# Redesigning an antibody against an iron-sulfur cluster assembly protein

The target was the iron-sulfur cluster assembly accessory protein of Oscillatoria sp. FACHB-1407: MIHLSHAAIHELNRLKSRHPNANSVRLAVKPGGCADLHYSLEFGESTTALEHAYQYEGIQLIVDPESLVHLKGITIDYSEDLMGGGFRFHNPNAAHSCDCGNSFVAAHATAEQ

The starting antibody Fv, with heavy (H:) and light (L:) chains each numbered sequentially: VH: QVQLLESGAVLARPGTSVKISCKASGFNIALHIMHWVKQRPGQGLEWIGGNLQALDLLMYDPKFQGRVTITADTSTSTVFMELSSLRSEDTAVYYCARQGLYSLDYWGQGTLVTVSS VL: DIQMTQSPSSLSASVGDRVTITCKASQDVSNKLSWYQQKPEKAPKSLIYYEGHLSDGVPSRFSGSGSGTDYTLTISSLQPEDFATYYCLQTFDVPLTFGGGTKVEIK

Modelled complex:
């Protein structure tokens, strides 16, 4: 349902070392950004009863259930260039993505009539 | 278009059970939390429980635990709520509602359940 | 359980008035707070989600604000169709809990 590339897993493990109290990464879709919706990847602890966890090598990924319809089938990659790196979202649920890569317009927005 | 259509009004005796349905169209019910909400006459809204089929999440308010069963049939795009051991305080309108992004964005028209002897 | 204290429980106002309704949560709900309008014998209608985002088709006279535990719904210029009962809902944790409601009546 959610796919993380090896590069994404590696980068998340690298970032996890900076957050020694965090046991998970939360993936969510939130309103706003340069388009209608934006992705959120945040390190943290403790989940609510409403959450589902995926296990990857060294990473527990928690998906906000209200975001699932926007995240099903997504691939999260990481690519690095000389100026820095960034997570890449290949989202089959997006009609188009903002140039920043962190925002998108849903193909069928949850708020559509 | 998104639509939730609930089954018709029910008159029931105390101690019996009722099962109401919520037929969804315009979306995949397996990917949304489907909620049930109670409203007694002249009263506010009260959450009963919810179900997300894709993640096998099933949740109930403890006040209803043991008397309520929420199920879904994704092949017919229908969610069900069964309430057993009916009492007079169960007389209410019961709404199904879809979880959108941080809201209950679509609601059924409501099913009136009347419990009387 | 997260308690939602909504106030006032009722208010009277005239067309054109500015109306403010508040919800206070017993703990931080991280902007997972939404507002609903309900008219008699009708299902609730979503107005505001994630603190301050308007649901589709909702007029811009409705706005939401707040954070943490304190949230506010504002109607900037009350219209005849806005006389209804309003509810807040937190979706941060189970059980989901509604505020007690605010009935907005014509003066």
């Amino acid at each position: 349902m959610i796919h993380l590339s090896h590069a994404a897993i590696h980068e998340l493990n690298r970032l996890k070392s900076r957050h020694p109290n965090a046991n998970s990464v939360r993936l969510a879709v939130k309103p706003g950004g340069c388009a209608d919706l934006h992705y959120s990847l945040e390190f943290g602890e403790s989940t609510t009863a409403l959450e589902h966890a995926y296990q990857y090598e060294g990473i527990q990924l928690i998906v906000d259930p209200e975001s699932l319809v926007h995240l099903k089938g997504i691939t999260i990659d990481y690519s690095e260039d000389l100026m820095g790196g960034g997570f890449r979202f290949h989202n089959p649920n997006a009609a188009h993505s903002c140039d920043c890569g962190n925002s998108f317009v849903a193909a069928h927005a949850t708020a559509e009539q | 278009q998104v639509q939730l259509l609930e089954s018709g009004a029910v008159l029931a005796r105390p101690g019996t059970s009722v099962k109401i349905s919520c037929k969804a169209s315009g979306f995949n019910i397996a990917l949304h939390i489907m909620h049930w909400v109670k409203q007694r006459p002249g009263q506010g809204l009260e959450w009963i429980g919810g179900n997300l089929q894709a993640l096998d999440l099933l949740m109930y308010d403890p006040k209803f635990q043991g008397r309520v069963t929420i199920t879904a049939d994704t092949s017919t795009s229908t969610v069900f709520m069964e309430l057993s051991s009916l009492r007079s305080e169960d007389t209410a309108v019961y709404y199904c509602a879809r979880q959108g992004l941080y809201s209950l964005d679509y609601w059924g028209q409501g099913t009136l359940v009347t419990v009387s002897s | 359980d997260i308690q939602m204290t909504q106030s006032p429980s009722s208010l009277s106002a005239s067309v054109g008035d500015r109306v403010t309704i508040t919800c206070k949560a017993s703990q931080d709900v991280s902007n997972k707070l939404s507002w609903y309008q309900q008219k008699p014998e009708k299902a609730p209608k979503s107005l505001i989600y994630y603190e301050g985002h308007l649901s589709d088709g909702v007029p811009s006279r409705f706005s939401g604000s707040g954070s943490g535990t304190d949230y506010t719904l504002t109607i900037s210029s009350l219209q005849p169709e806005d006389f209804a009962t309003y509810y807040c809902l937190q979706t941060f944790d189970v059980p989901l809990t509604f505020g007690g409601g605010t009935k907005v009546e014509i003066k």

All structures and binding outcomes here were computed, not measured.

## Design 1: H:Tyr106Phe

With H:Tyr106Phe, predicted binding stayed about the same, and the starting antibody remained the parent. Neither ring made lasting contact with the target from this CDR-H3 position, which probably explains why removing the hydroxyl mattered little.

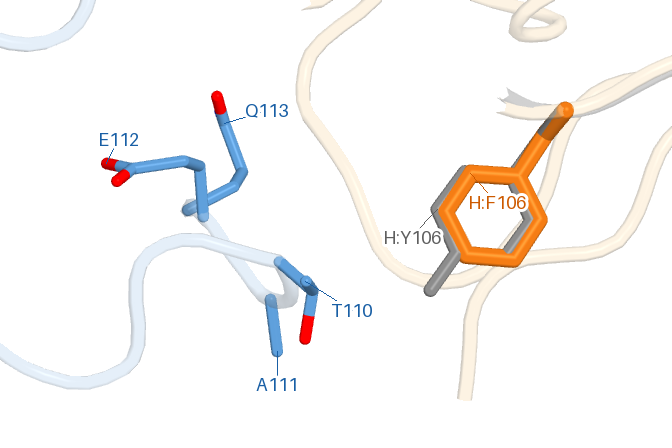
H:Tyr106Phe, with the old side chain in gray, the new one in orange and target residues Thr110 to Gln113 in blue. Only one of the repeated predictions is pictured each time, with dashes for its possible hydrogen bonds; the text follows the consensus of the predictions, so the two can differ.

## Design 2: H:Gly100Lys

H:Gly100Lys seemed to enhance modelled affinity, and this design became the parent. Like the glycine, the lysine only grazed target Glu66, but the antibody shifted. The H:Leu101 backbone gained a hydrogen bond to Glu66, H:Leu31 traded target Lys72 for His108, and H:Leu52 moved from target Leu68 to Val69, which H:His32 released. The benefit may have come from this repositioning.

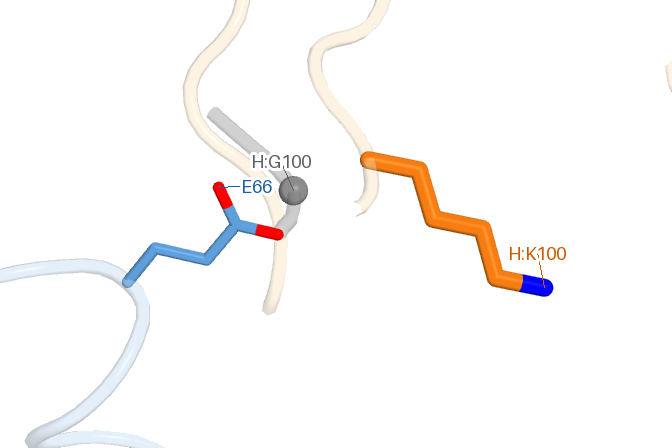
H:Gly100Lys with target Glu66.

## Design 3: H:Leu52Ile, L:Tyr49Pro, L:Tyr50Pro

Predicted affinity after H:Leu52Ile, L:Tyr49Pro and L:Tyr50Pro turned out far lower. In the parent, the leucine rested on target Pro65 and Val69, both tyrosines lay against target Pro31, and L:Tyr50 also reached target Lys30. The variant could not be placed reliably, so its contacts were unknown. Adjacent prolines may have distorted the start of CDR-L2 while removing its aromatic surface.

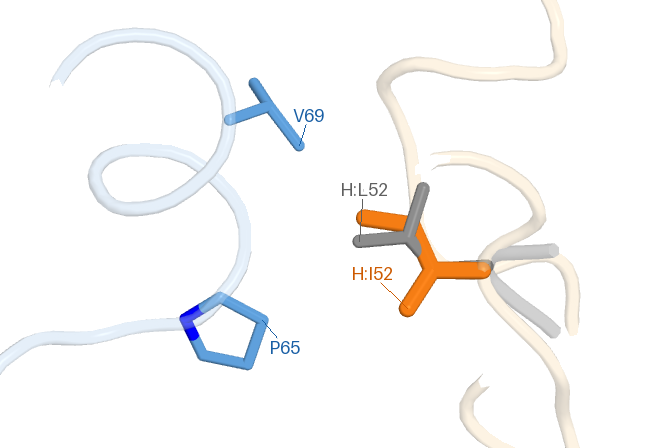
H:Leu52Ile with target Pro65 and Val69.

## Design 4: H:Leu101His, L:Ser30Arg, L:Phe92Trp

Carrying H:Leu101His, L:Ser30Arg and L:Phe92Trp, the antibody improved in predicted binding and became the parent. The histidine preserved the leucine's contact with target Pro31 and its backbone hydrogen bond to Glu66. The arginine hydrogen-bonded to target Ser46, where the serine had no stable partner. The larger tryptophan kept target Thr48 and added Arg26. Either light-chain gain could have helped, but neither was tested alone.

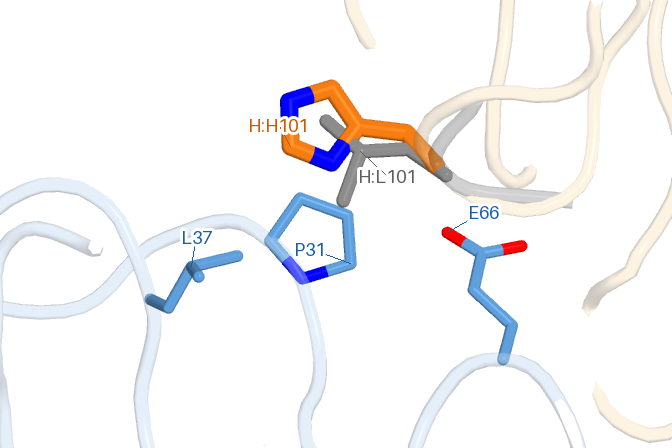
H:Leu101His with target Pro31, Leu37 and Glu66.

## Design 5: H:Leu57Phe, H:Tyr102Asp

H:Leu57Phe and H:Tyr102Asp made for a far worse predicted binder. H:Leu57 had touched target Pro65, while H:Tyr102 had hydrogen-bonded to target Asp64, Ser67 and the Val29 backbone. No trustworthy arrangement emerged for the variant. One likely problem was replacing a ring that lay against target Asp64 and Glu66 with a negative charge they would repel.

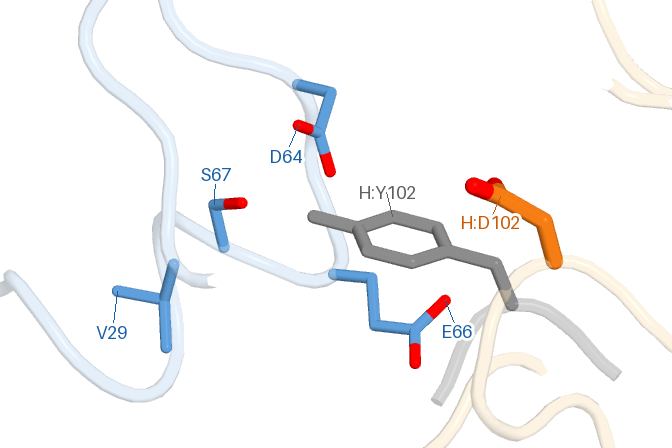
H:Tyr102Asp with target Val29, Asp64, Glu66 and Ser67.

## Design 6: H:His32Tyr, H:Tyr102Trp, L:Trp92Tyr

Together, H:His32Tyr, H:Tyr102Trp and L:Trp92Tyr were expected to weaken the complex greatly. H:Tyr32 gained packing against target His108 and Glu112, hydrogen-bonding to the latter. H:Trp102 kept the bond to target Asp64 but lost those to Val29 and Ser67. L:Tyr92 fell short of target Arg26, and L:Arg30 left target Ser46 for a salt bridge with Glu42. The losses may have outweighed the gains, though the contacts did not readily explain so large a drop.

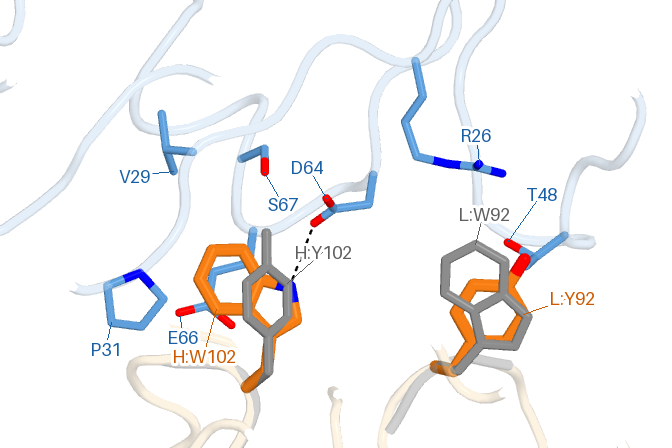
H:Tyr102Trp and L:Trp92Tyr with target residues including Arg26, Thr48, Asp64 and Glu66.

## Design 7: H:His101Phe, L:Arg30Gly, L:Trp92Tyr

When H:His101Phe, L:Arg30Gly and L:Trp92Tyr were applied, computed binding weakened. The phenylalanine retained the histidine's contacts and added target Leu37. However, glycine gave up the hydrogen bond to target Ser46, and L:Tyr92 again touched target Thr48 without Arg26. The shorter reach of these light-chain residues was a plausible cause.

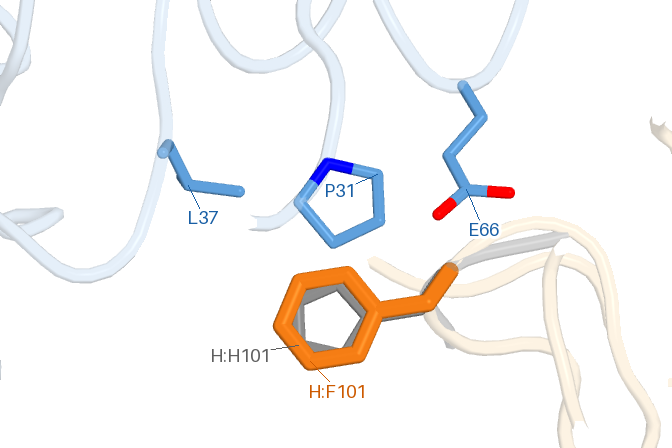
H:His101Phe with target Pro31, Leu37 and Glu66.

## Design 8: L:Lys32Asp

L:Lys32Asp appeared to diminish predicted affinity. Reversing the charge exchanged a salt bridge with target Asp64 for one with target Lys30. H:Tyr102 also gained contact with that lysine, while L:Arg30 lost its bond to target Ser46. This single change suggested that salt bridges were not interchangeable here, and that a positive charge better suited the acidic patch around Asp64.

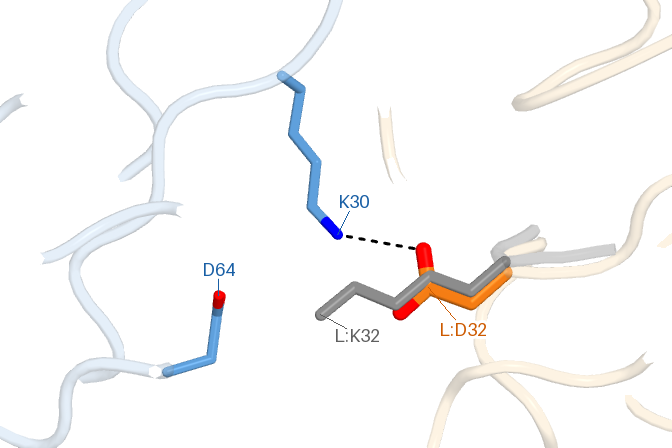
L:Lys32Asp with target Lys30 and Asp64.

## Design 9: H:Ala54Trp, H:Tyr102Ile, L:Val94Met

Modelled affinity following H:Ala54Trp, H:Tyr102Ile and L:Val94Met came out much lower. The tryptophan settled against target Val69 and Lys72, and the methionine added target Ala49 to Leu50. But isoleucine held none of the tyrosine's contacts, and H:Gln99 lost its hydrogen bond to target Glu66. Extra packing elsewhere apparently could not replace a hydrogen-bonding ring at the acidic patch.

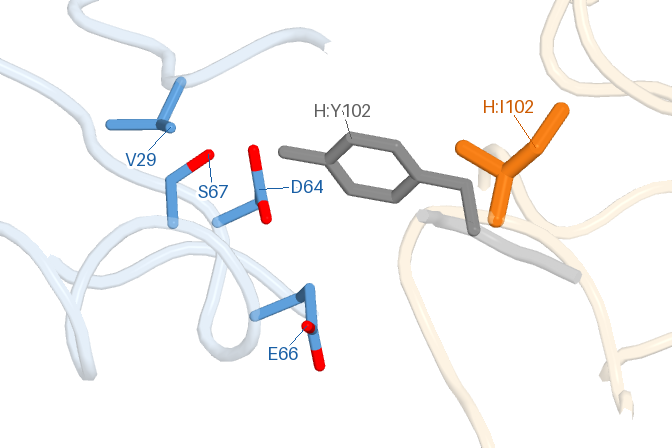
H:Tyr102Ile with target Val29, Asp64, Glu66 and Ser67.

## Design 10: H:His32Trp, L:Tyr50Gln

With H:His32Trp and L:Tyr50Gln, predicted binding was severely impaired relative to the parent. The histidine had only brushed target His108 and Glu112, whereas the tyrosine had covered target Lys30 and Pro31. The new complex was too uncertain to interpret. Losing the ring over Pro31, crowding by the tryptophan, or both could have been responsible.

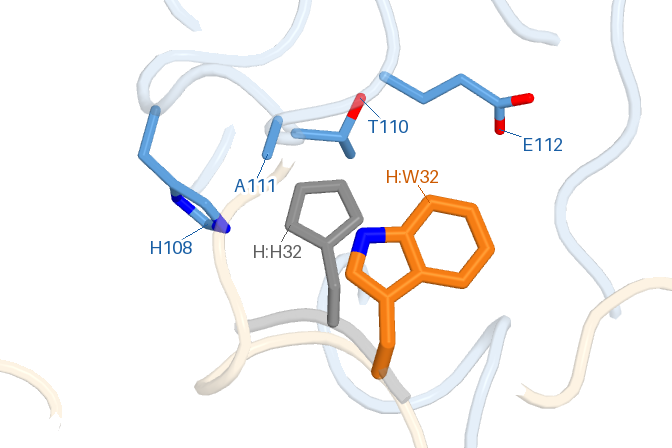
H:His32Trp with target His108, Thr110, Ala111 and Glu112.

## Design 11: H:His32Tyr, L:His53Arg

H:His32Tyr and L:His53Arg made for a better predicted binder, which replaced design 4 as the parent. Both histidines had been marginal contacts. The longer tyrosine packed against and hydrogen-bonded to target His108 and Glu112, and the arginine lay against target Pro31.

L:Glu51 also gained a salt bridge with target Lys30. These gains seemingly outweighed the loss of salt bridges from H:Arg98 and H:Lys100 to target Glu112, and of the bond from H:Tyr102 to target Val29.

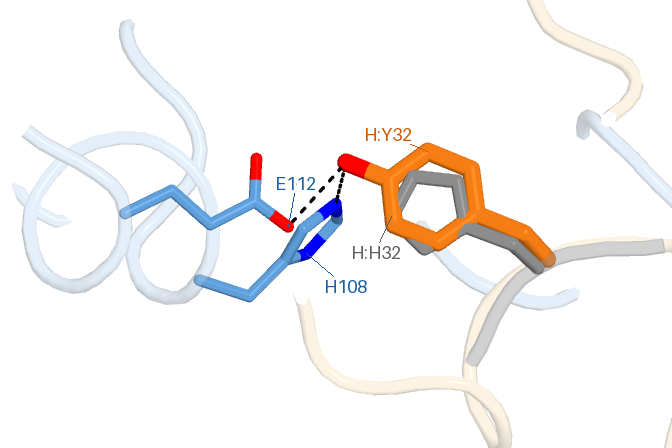
H:His32Tyr with target His108 and Glu112.

## Design 12: H:Ala54Leu

H:Ala54Leu was expected to leave the complex about as stable, and was not kept. The alanine had skimmed target Lys72. Leucine reached target Val69, but neighboring H:Leu55 lost its contact with Lys72, so gain and loss may have cancelled.

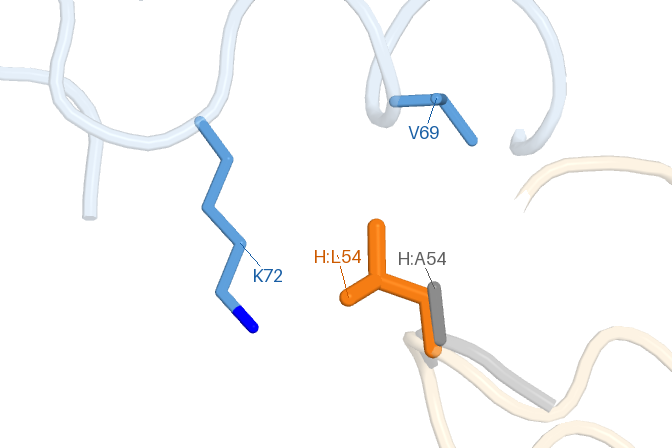
H:Ala54Leu with target Val69 and Lys72.

## Design 13: H:Tyr102Trp, L:Asn31Tyr, L:Val94Ile

Once H:Tyr102Trp, L:Asn31Tyr and L:Val94Ile were applied, predicted binding strengthened, giving a new parent. Tryptophan, also an aromatic hydrogen-bond donor, kept target Asp64 and Glu66, lost Ser67 and added Lys30. L:Tyr31, like the asparagine, found no steady partner. L:Ile94 touched target Ala49 instead of Leu50, and L:Asp93 gained a hydrogen bond to the Ala49 backbone.

Meanwhile, H:Tyr32 lost its bond to target His108, L:Glu51 lost its salt bridge, and L:Arg30 approached the like-charged target Arg26. Since H:Tyr32 and H:Trp102 had also appeared together in design 6, that drop probably reflected L:Trp92Tyr or other light-chain differences.

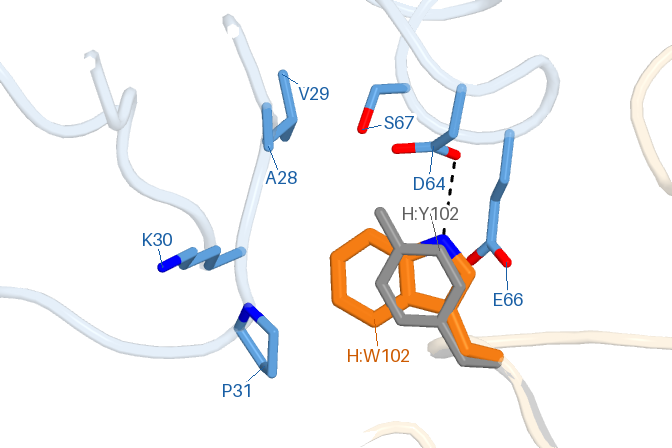
H:Tyr102Trp with target residues including Lys30, Asp64, Glu66 and Ser67.

## Design 14: H:Ile33Ser, L:Tyr50Trp, L:Asp93Asn

H:Ile33Ser, L:Tyr50Trp and L:Asp93Asn seemed to reduce computed affinity. The serine gave up faint contact with target Pro65 and Glu66. L:Trp50 still covered target Lys30 and Pro31 but lacked the tyrosine's hydrogen bond to Lys30. L:Asn93 kept target Thr48 but lost the Ala49 bond, and the salt bridge from L:Lys32 to target Asp64 disappeared. With packing largely preserved, the polar losses were the likelier cause.

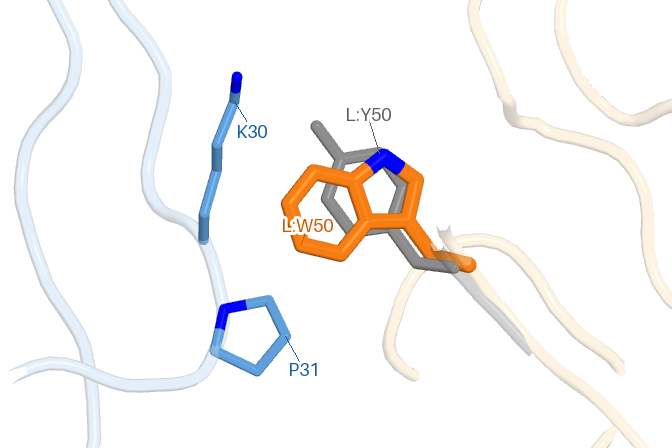
L:Tyr50Trp with target Lys30 and Pro31.

## Design 15: H:Trp102His, L:Trp92Gln

Predicted affinity after H:Trp102His and L:Trp92Gln proved lower. The histidine retained target Glu66 but not Lys30 or Asp64, and the glutamine retained target Thr48 but not Arg26. Elsewhere, the light chain gained salt bridges and lost hydrogen bonds. Both smaller side chains probably spanned too little of the surface the tryptophans had covered.

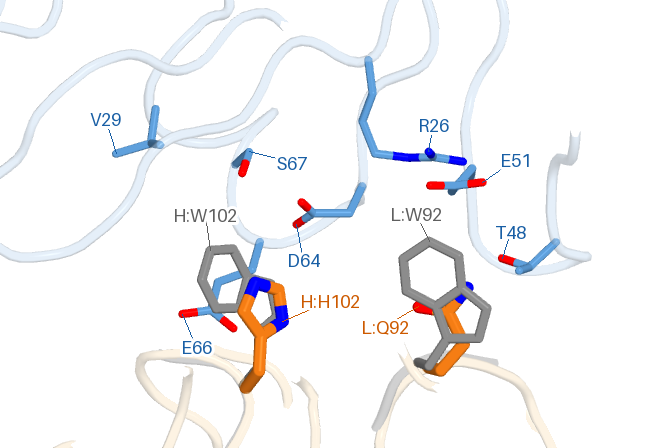
H:Trp102His and L:Trp92Gln with target residues including Arg26, Thr48, Asp64 and Glu66.

## Design 16: H:His101Val, L:Arg53Trp

Bearing H:His101Val and L:Arg53Trp, the antibody fell far behind the parent in modelled binding. Valine kept the histidine's contacts with target Pro31 and Glu66. Tryptophan lay against target Pro31 and Gly32 but lost the hydrogen bond that the parent's arginine made to the Pro31 backbone. That may have contributed, although the contacts left the size of the decline unexplained.

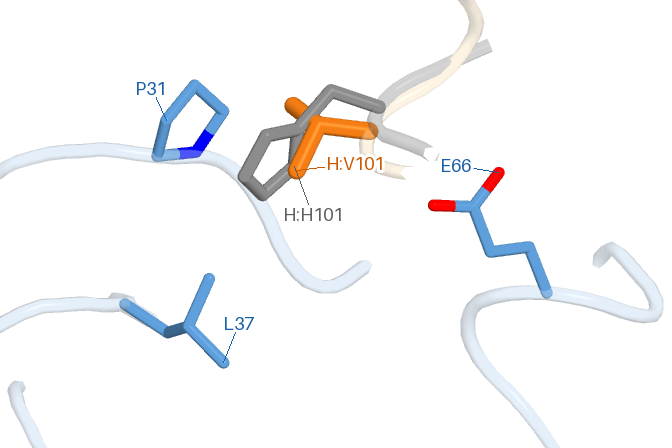
H:His101Val with target Pro31, Leu37 and Glu66.

## Design 17: H:Phe27Trp, L:Arg53His

H:Phe27Trp and L:Arg53His made for a worse predicted binder. Either ring at H:27 touched target Glu112, but the histidine lost both the packing and the backbone bond at target Pro31. New contacts from L:Tyr49 to Pro31 and L:Ile94 to target Leu50 apparently did not compensate, again suggesting that the arginine's reach mattered.

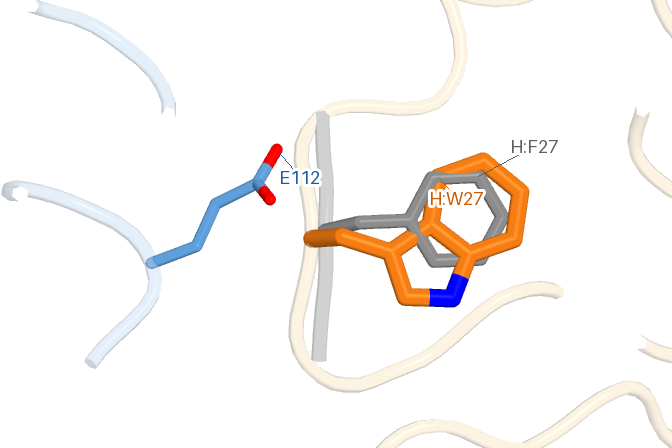
H:Phe27Trp with target Glu112.

## The final antibody

Design 13 was the best overall, with a confidently modelled interface and far better predicted binding than the start. It carried H:His32Tyr, H:Gly100Lys, H:Leu101His, H:Tyr102Trp, L:Ser30Arg, L:Asn31Tyr, L:His53Arg, L:Phe92Trp and L:Val94Ile.

Its sequence: VH: QVQLLESGAVLARPGTSVKISCKASGFNIALYIMHWVKQRPGQGLEWIGGNLQALDLLMYDPKFQGRVTITADTSTSTVFMELSSLRSEDTAVYYCARQKHWSLDYWGQGTLVTVSS VL: DIQMTQSPSSLSASVGDRVTITCKASQDVRYKLSWYQQKPEKAPKSLIYYEGRLSDGVPSRFSGSGSGTDYTLTISSLQPEDFATYYCLQTWDIPLTFGGGTKVEIK

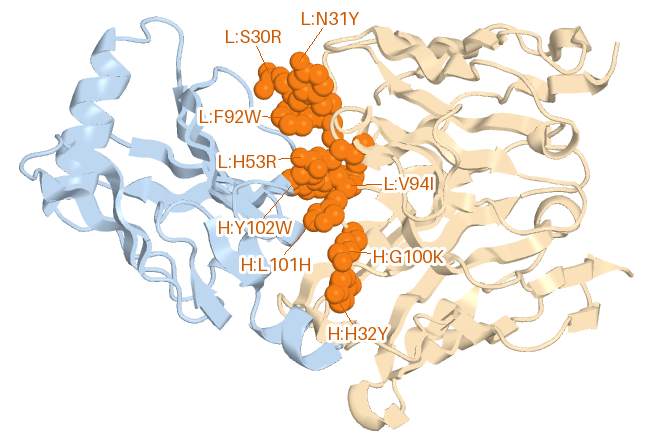
The final complex, with the target in pale blue, the antibody in pale orange and side chains that differ from the start as orange spheres.

## What this target wants from a binder

At target Asp64 and Glu66, the predictions favored a large aromatic hydrogen-bond donor, tryptophan or tyrosine, at H:102 and a positive charge at L:32, supported by H:Gln99 and the H:101 backbone. Lysine at H:100 was the only improvement shown in isolation, and it probably acted indirectly.

Around that center, the favored designs met target Lys30 and Pro31 with L:Tyr50 and L:Arg53, which combined packing with hydrogen bonds. They spanned target Arg26 and Thr48 with L:Trp92, reached Ser46 with L:Arg30 and bonded to Ala49 with L:Asp93. H:Tyr32 engaged target His108 and Glu112, while heavy-chain leucines covered the target helix from Pro65 to Val69.

The predictions disfavored aspartate at L:32. They also went against designs with smaller or acidic residues at H:102, prolines at L:49 and L:50, or replacements for L:Tyr50, L:Arg53 or L:Trp92, though those changes always came with others. Added bulk tended to be favored when the polar contacts at Asp64 and along the light chain largely survived.